The starting design is an antibody Fv that lies across helices and a strand of its target, a dinitrogenase iron-molybdenum cofactor biosynthesis domain-containing protein from Eubacteriales (possibly just one domain of it).

Target: MLYKIAVASSDGKVINQHFGRTETFYISEVNDNRSYHLLEERRIRAICMGGEHDASALNTIADKLADCKYVLVSQIGPGAEYVLNQKGVTVLVIRDYFDNAIQKLMEYDEKVNFIY

Starting design: VH: QVQLVQSGAEVKKPGSSVKVSCKASGLNSRKIRIHWVRQAPGQGLEWMGGIQIYFGYPDYNQRFKGRVTITADESTSTAYMELSSLRSEDTAVYYCARRGDYGKDDDYSWYWGQGTLVTVSS VL: DIVMTQTPLSLSVTPGQPASISCRSSQSLDLDDLDSPLHWYLQKPGQSPQLLIIFVSKRASGVPDRFSGSGSGTDFTLKISRVEAEDVGVYYCMQYGSWPWTFGQGTKLEIK

Structure prediction before any mutation:
């Protein structure tokens, strides 16, 4: 099953960005054969430090990520997580190398999706 | 539904450490995020931190930075909270709790373990 | 940290009478077109906290409609239109908008 992953990274190598501070997300698409490929670097605006200072900015940022099944960040405030969850986006806190994190995520997704 | 079962009560001396476990059982127990909340006798609730069991990266209340360590064992679906350098003020009931996933009837509902009393006395 | 302040800290209510509990946050909890992440809990004697209201005004599953919540910005209110004996316990407000999650100090409700 195809799905998109948004990753908060400053360098495309490590998941090291707080949701509220990142300007760009790396968007990847996962294929059925346990492979993925980078689709784009999607620019968004950082929200104010500490999460929910500007709710309309937060909703706008969340809309830009609503096509993604997962958002991977090093840290996120609970209000931002709530907004993403309302758009059907699952937020995961992962502080790891980009490829390691996506490999772990693909395993996670397979395990949870085989339960009907 | 996921059930949360905590380890038993402990009596500790000042300066020691305590490690409380919270075992999640049931379907999808690995998907959940566990939070730790404590309640001193006659006091309100205080959030300590949390962890998603599968990925194992904790978040902390900075008030406890340096004294609390939160971990998870994915293979047993168990979260742990370890509090070090114990003081008498750390005497409290320690709860683990989980939030429901976004979606259906359990959206942002909360499910609590039974609590673990930790008594710190000299 | 966002400080949550409840008033009153204690209530004695005759069965069947209304009760009202106020919760004030040190910072606005507004989220433009979304309800504020302000929740209410009840902790009955000897029990773990149980959820009553999520996002200011939405009753949790199984909560009777005599419980209602309202408010915005920094000011929030929980109302019980007709107090019953089973409503005894400590009521907490909690904000879920920023780390750390913070709770009000609690309001003890007793029957008199």
């Amino acid at each position: 099953m195809l799905y998109k992953i948004a990753v908060a990274s400053s360098d495309g190598k490590v998941i090291n960005q707080h949701f509220g501070r990142t300007e760009t997300f790396y968007i990847s698409e996962v294929n059925d054969n346990r492979s993925y490929h980078l689709l784009e670097e999607r620019r968004i605006r950082a929200i104010c430090m500490g999460g929910e200072h500007d709710a309309s900015a937060l909703n706008t940022i969340a809309d830009k990520l609503a096509d993604c099944k997962y958002v991977l960040v090093s840290q996120i405030g609970p209000g931002a997580e709530y907004v993403l969850n309302q758009k059907g986006v699952t937020v995961l806190v992962i502080r790891d190398y980009f490829d390691n994190a996506i490999q772990k995520l693909m395993e996670y997704d397979e395990k949870v999706n085989f339960i009907y | 539904q996921v059930q949360l079962v905590q380890s038993g009560a402990e009596v500790k001396k000042p300066g020691s450490s305590v490690k409380v476990s919270c075992k999640a059982s049931g379907l999808n127990s690995r998907k959940i995020r566990i939070h730790w909340v404590r309640q001193a006798p006659g006091q309100g609730l205080e959030w300590m931190g949390g962890i998603q069991i599968y990925f194992g990266y904790p978040d902390y209340n900075q008030r406890f930075k340096g004294r609390v360590t939160i971990t998870a064992d994915e293979s047993t679906s168990t979260a742990y909270m370890e509090l070090s350098s114990l003081r008498s003020e750390d005497t409290a009931v320690y709860y683990c709790a989980r939030r429901g996933d976004y979606g259906k009837d359990d959206d942002y509902s909360w499910y609590w373990g039974q609590g673990t009393l930790v008594t710190v006395s000299s | 940290d966002i400080v949550m302040t409840q008033t009153p800290l204690s209530l004695s209510v005759t069965p069947g009478q209304p009760a009202s509990i106020s919760c004030r946050s040190s910072q606005s909890l507004d989220l433009d077109d979304l309800d504020s992440p302000l929740h209410w809990y009840l902790q009955k004697p000897g029990q773990s906290p149980q959820l009553l209201i999520i996002f200011v005004s939405k009753r949790a599953s199984g909560v009777p409609d005599r419980f209602s919540g309202s408010g915005s910005g920094t000011d929030f209110t929980l109302k019980i239109s007709r107090v019953e004996a089973e409503d005894v316990g400590v009521y907490y407000c909690m904000q879920y908008g920023s780390w750390p999650w913070t709770f009000g100090q609690g309001t003890k409700l007793e029957i008199k």

Nothing here is measured: the structures are predicted, and every statement about binding is inferred from them. Numbering is sequential along each chain. Binder residues are marked VH or VL, and unmarked residues belong to the target.

On one side, VH Phe55 rests among Leu92, Ile94, Lys104, Leu105 and Tyr108, while VH Tyr57 lies along Val93 to Arg95. On the other, VL Leu31, VL Leu34, VL Phe55 and VH Tyr108 surround the target's Tyr82, and VL Trp99 and VL Trp101 cover Pro78. Salt bridges join VH Asp59 to Arg95 and VH Arg99 to Glu81.

Each mutant is made from, and compared with, the best design so far, called the reference.

## Mutant 1: VH 30 and VL 31

Serine in place of VH Arg30 removes a positive charge near Lys111, and glutamate in place of VL Leu31 changes a residue that touches Tyr82. The pair is predicted to weaken binding greatly and is dropped. No reliable complex emerges. A charge against Tyr82 may be costly, but the two effects cannot be separated.

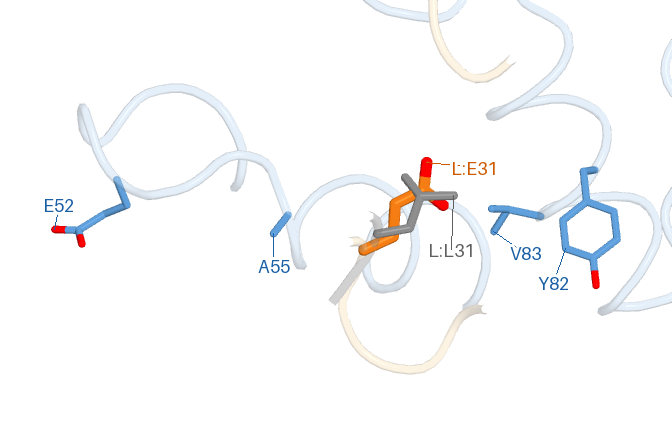
Glutamate (orange, new) in place of VL Leu31 (gray, old), with target Glu52, Ala55, Tyr82 and Val83 in blue. The close-ups each come from a single predicted structure, whose polar contacts are dashed; the text goes by what most predictions agree on, which may be fewer bonds.

## Mutant 2: VH 57

Tryptophan goes in place of VH Tyr57, which contacts Val93, Ile94 and Arg95 and hydrogen-bonds to Asp96. Predicted binding weakens sharply, so tyrosine stays. The mutant cannot be placed with confidence; perhaps the larger ring does not fit along the strand.

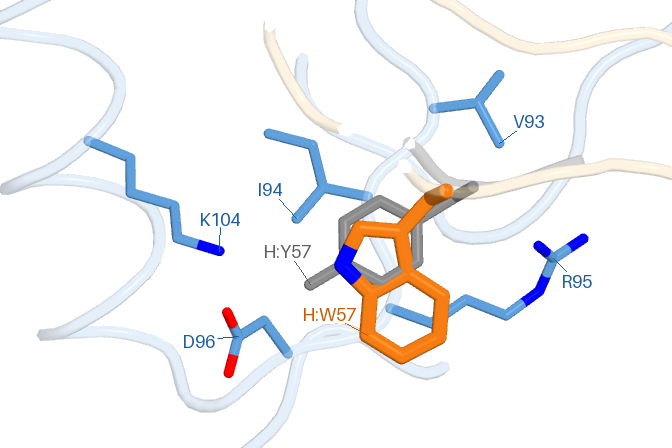
Tryptophan in place of VH Tyr57, near target Val93 to Asp96.

## Mutant 3: VL 35

This mutant has proline in place of VL Asp35, which only grazes Tyr82. It is predicted to strengthen binding greatly and becomes the reference. The backbone here now hydrogen-bonds to Tyr82, although VH Tyr102 loses contact with Asn85 and VL Asp32 loses its hydrogen bond to the Ser56 backbone. Proline restricts backbone motion and may hold CDR-L1 in a suitable shape. Removing a charge from this acidic loop could also help.

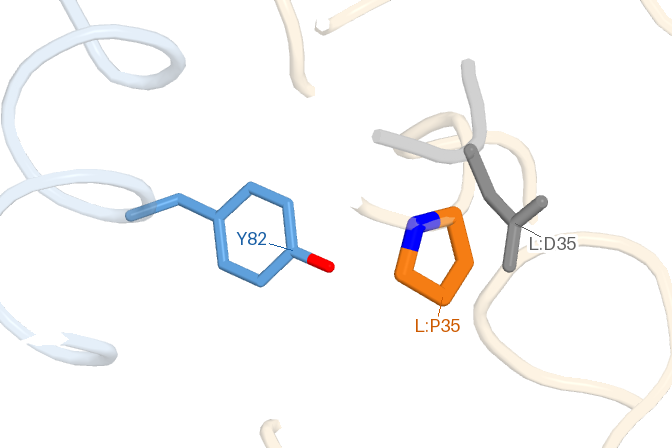
Proline in place of VL Asp35, beside target Tyr82.

## Mutant 4: VL 32

Asparagine in place of VL Asp32 neutralizes a side chain resting on Ala55. Predicted binding is essentially unchanged, and the reference stands. Asparagine keeps that contact, suggesting the charge matters little. Elsewhere VH Tyr54 reaches Lys111 and VH Tyr102 reaches Thr90 and Leu92, without evident benefit.

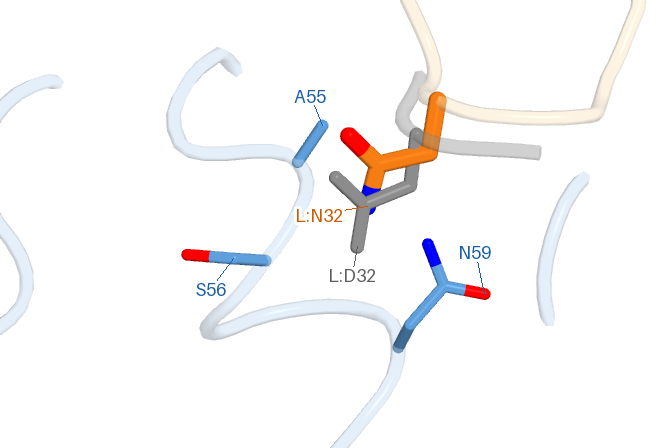
Asparagine in place of VL Asp32, with target Ala55, Ser56 and Asn59.

## Mutant 5: VH 28 and VH 55

Leucine in place of VH Asn28, which brushes Val112 and Ile115, comes with glutamate in place of VH Phe55, which sits in the patch around Leu92 and Ile94. Together they are predicted to weaken binding severely, and neither is kept. The geometry becomes uncertain. Burying a carboxylate among nonpolar groups is a likely cause, though this mutant does not isolate it.

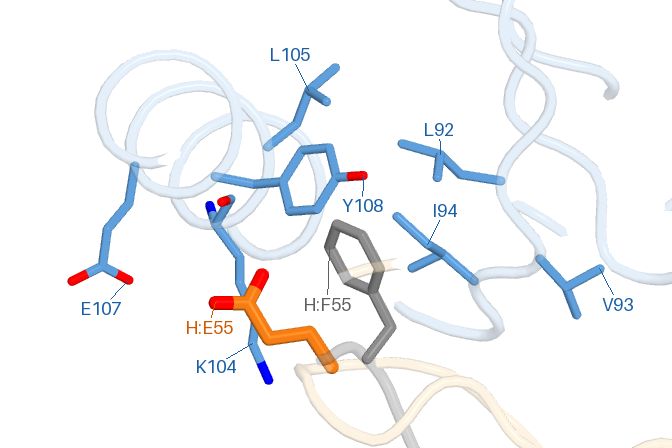
Glutamate in place of VH Phe55, overlaid on the reference pose near target Leu92, Ile94, Lys104 and Tyr108.

## Mutant 6: VH 57

Arginine in place of VH Tyr57 exchanges the ring on Val93, Ile94 and Arg95 for a flexible cation. Binding is predicted to be much weaker, and the mutation is discarded. There is no dependable model of its contacts, but lost ring packing and repulsion from Arg95 are both plausible.

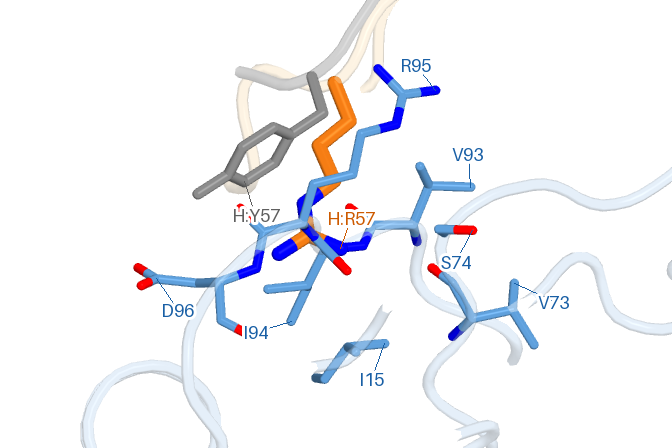
Arginine in place of VH Tyr57, overlaid on the reference pose beside target Val93 to Asp96.

## Mutant 7: VH 57 and VL 34

Lysine in place of VH Tyr57 alters the same strand contact, while threonine in place of VL Leu34 shortens a side chain touching Tyr82, Val83 and Gln86. A large predicted weakening leaves the reference as it is. The Fv finds no convincing position. Both mutations remove nonpolar surface, so either could be responsible.

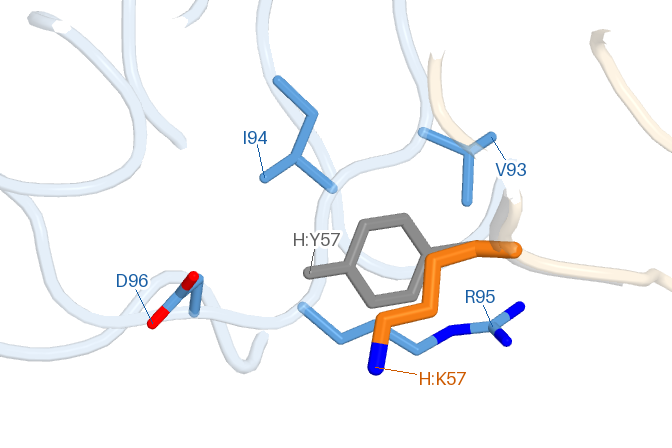
Lysine in place of VH Tyr57, superimposed on the reference pose with target Val93 to Asp96.

## Mutant 8: VH 54

Here asparagine stands in place of VH Tyr54, which leans on Lys104 and Tyr108 of the target and hydrogen-bonds to Glu107. This is predicted to weaken binding greatly and is not retained. Its contacts are unresolved, but asparagine is probably too short to supply both the packing and the hydrogen bond.

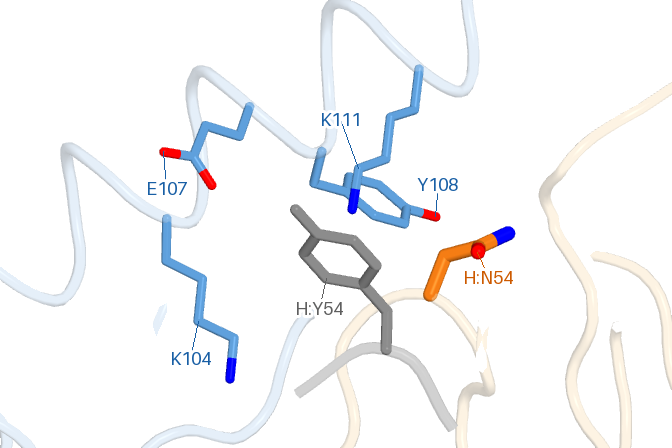
Asparagine in place of VH Tyr54, with target Lys104, Glu107, Tyr108 and Lys111.

## Mutant 9: VL 32

Phenylalanine in place of VL Asp32 brings a ring to the position touching Ala55. Predicted binding stays about level, so the reference keeps aspartate. The ring rests on Asn59 instead, while VH Tyr108 loses its hydrogen bond to Asn85 and VL Tyr96 leaves Pro78. This position appears to tolerate quite different chemistries.

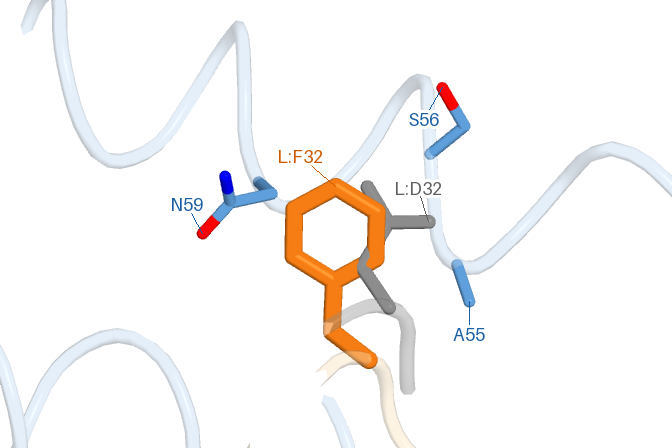
Phenylalanine in place of VL Asp32, near target Ala55, Ser56 and Asn59.

## Mutant 10: VH 55

Methionine goes in place of VH Phe55, whose ring contacts target Leu92, Ile94, Lys104, Leu105 and Tyr108. The mutation is predicted to weaken binding sharply, and phenylalanine remains. No trustworthy arrangement results. Hydrophobicity alone seems insufficient here: the patch may need a flat, rigid ring.

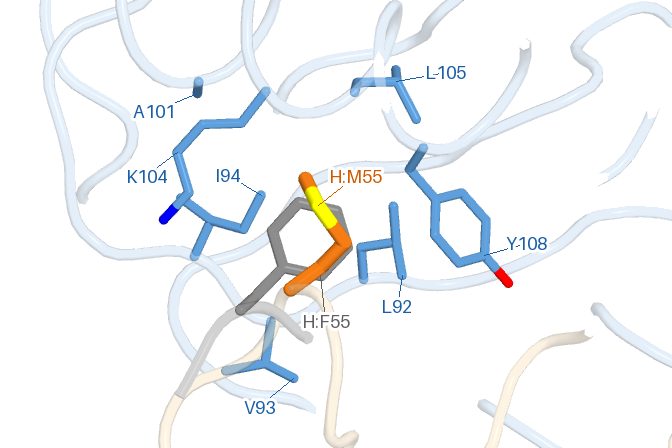
Methionine in place of VH Phe55, among target Leu92, Ile94, Lys104, Leu105 and Tyr108.

## Mutant 11: VH 103

Asparagine in place of VH Gly103 adds a side chain where CDR-H3 skims Asn85. Little changes in predicted binding, and the mutation is left behind. Asparagine only brushes Asn85 and Gln86, while VH Tyr102 regains contact with Asn85. There seems to be room for this side chain but little for it to grip.

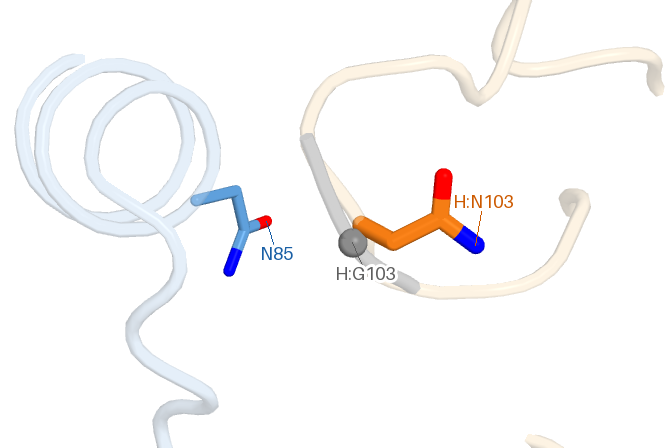
Asparagine in place of VH Gly103, beside target Asn85.

## Mutant 12: VH 58

The mutation is asparagine in place of VH Pro58, whose backbone hydrogen-bonds to Arg95. Predicted binding is far weaker, so proline stays. The modelled complex is too uncertain to interpret. Any residue offers a backbone carbonyl, but proline may be what orients this one toward Arg95.

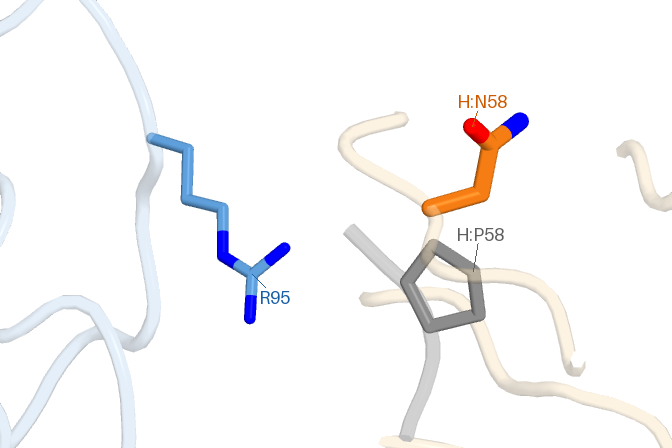
Asparagine in place of VH Pro58, beside target Arg95.

## Mutant 13: VH 57 and VH 108

Glutamate in place of VH Tyr57 changes the contact with Val93 to Arg95. It comes with leucine in place of VH Tyr108, which touches Tyr82 and hydrogen-bonds to Asn85. The combination is predicted to weaken binding greatly and is set aside. No clear binding mode appears, and losing either ring might explain the result.

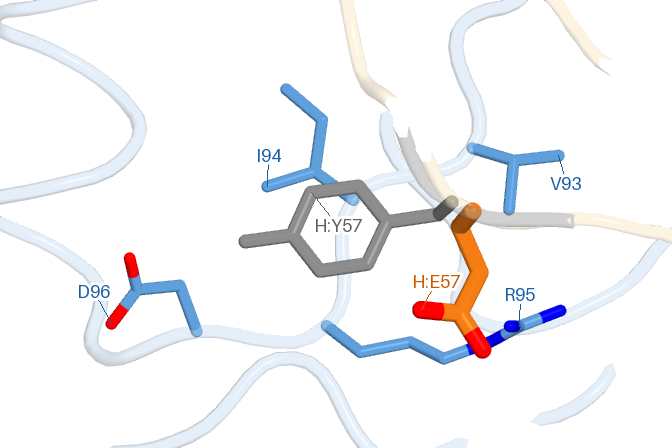
Glutamate in place of VH Tyr57, overlaid on the reference pose near target Val93 to Asp96.

## Mutant 14: VH 30 and VL 32

Leucine in place of VH Arg30, which has no consistent target contact, accompanies phenylalanine in place of VL Asp32, which touches Ala55. This mutant is predicted to strengthen binding, and both mutations enter the reference. Leucine settles against target Tyr108, Lys111 and Val112, phenylalanine meets Asn59, and VH Tyr102 gains Leu92. Since the phenylalanine alone makes little difference, leucine probably supplies the gain, though the two may cooperate. It can pack against the helix without bringing a positive charge near Lys111.

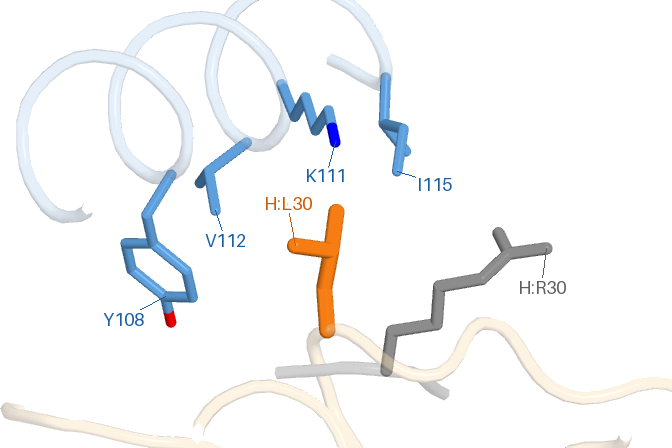
Leucine in place of VH Arg30, with target Tyr108, Lys111, Val112 and Ile115.

## Mutant 15: VH 58

Arginine in place of VH Pro58 changes the residue whose backbone bonds to Arg95. Binding is predicted to weaken severely, and proline is retained. The placement is unreliable. As with asparagine, the loop may lose its shape, and repulsion from Arg95 could add to the cost.

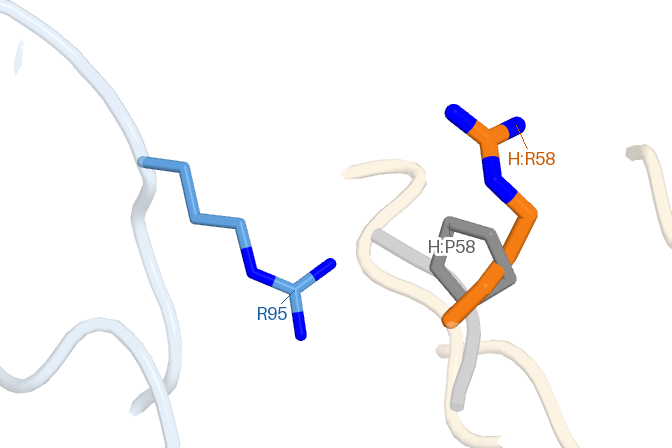
Arginine in place of VH Pro58, superimposed on the reference pose beside target Arg95.

## What the predictions favor

The best design is mutant 14, carrying VH Leu30, VL Phe32 and VL Pro35. It is predicted to bind far more strongly than the starting design, with moderate confidence in the modelled interface.

Final design: VH: QVQLVQSGAEVKKPGSSVKVSCKASGLNSLKIRIHWVRQAPGQGLEWMGGIQIYFGYPDYNQRFKGRVTITADESTSTAYMELSSLRSEDTAVYYCARRGDYGKDDDYSWYWGQGTLVTVSS VL: DIVMTQTPLSLSVTPGQPASISCRSSQSLDLFDLPSPLHWYLQKPGQSPQLLIIFVSKRASGVPDRFSGSGSGTDFTLKISRVEAEDVGVYYCMQYGSWPWTFGQGTKLEIK

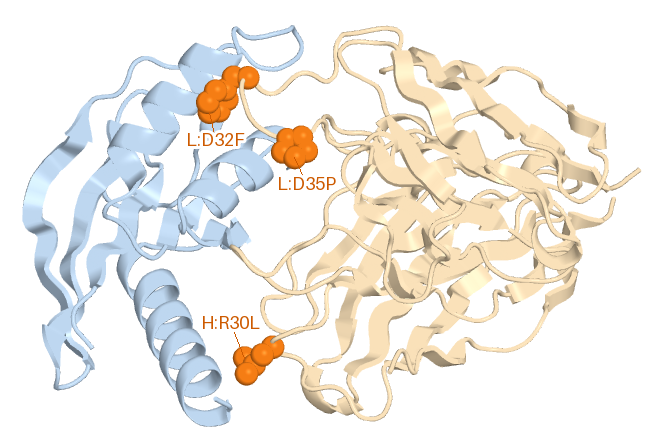
The final complex, with the target pale blue, the binder pale orange and side chains that differ from the start as orange spheres.

Along the target's Leu92 to Arg95 stretch and the neighboring helix, the predictions favor the aromatic rings of VH Tyr54, VH Phe55 and VH Tyr57, supported by VH Pro58 and a nonpolar side chain at VH 30. Around Tyr82 they favor proline at VL 35, with hydrophobic packing from VL Leu31, VL Leu34, VL Phe55 and VH Tyr108. The VL tryptophans on Pro78 and the salt bridges to Glu81 and Arg95 persist, although no mutant tests them. VL 32 and VH 103 tolerate the substitutions tried.

The changes to avoid are those that put charge on the nonpolar contacts or disturb the CDR-H2 rings and proline, where even tryptophan for tyrosine or methionine for phenylalanine is predicted to weaken binding greatly.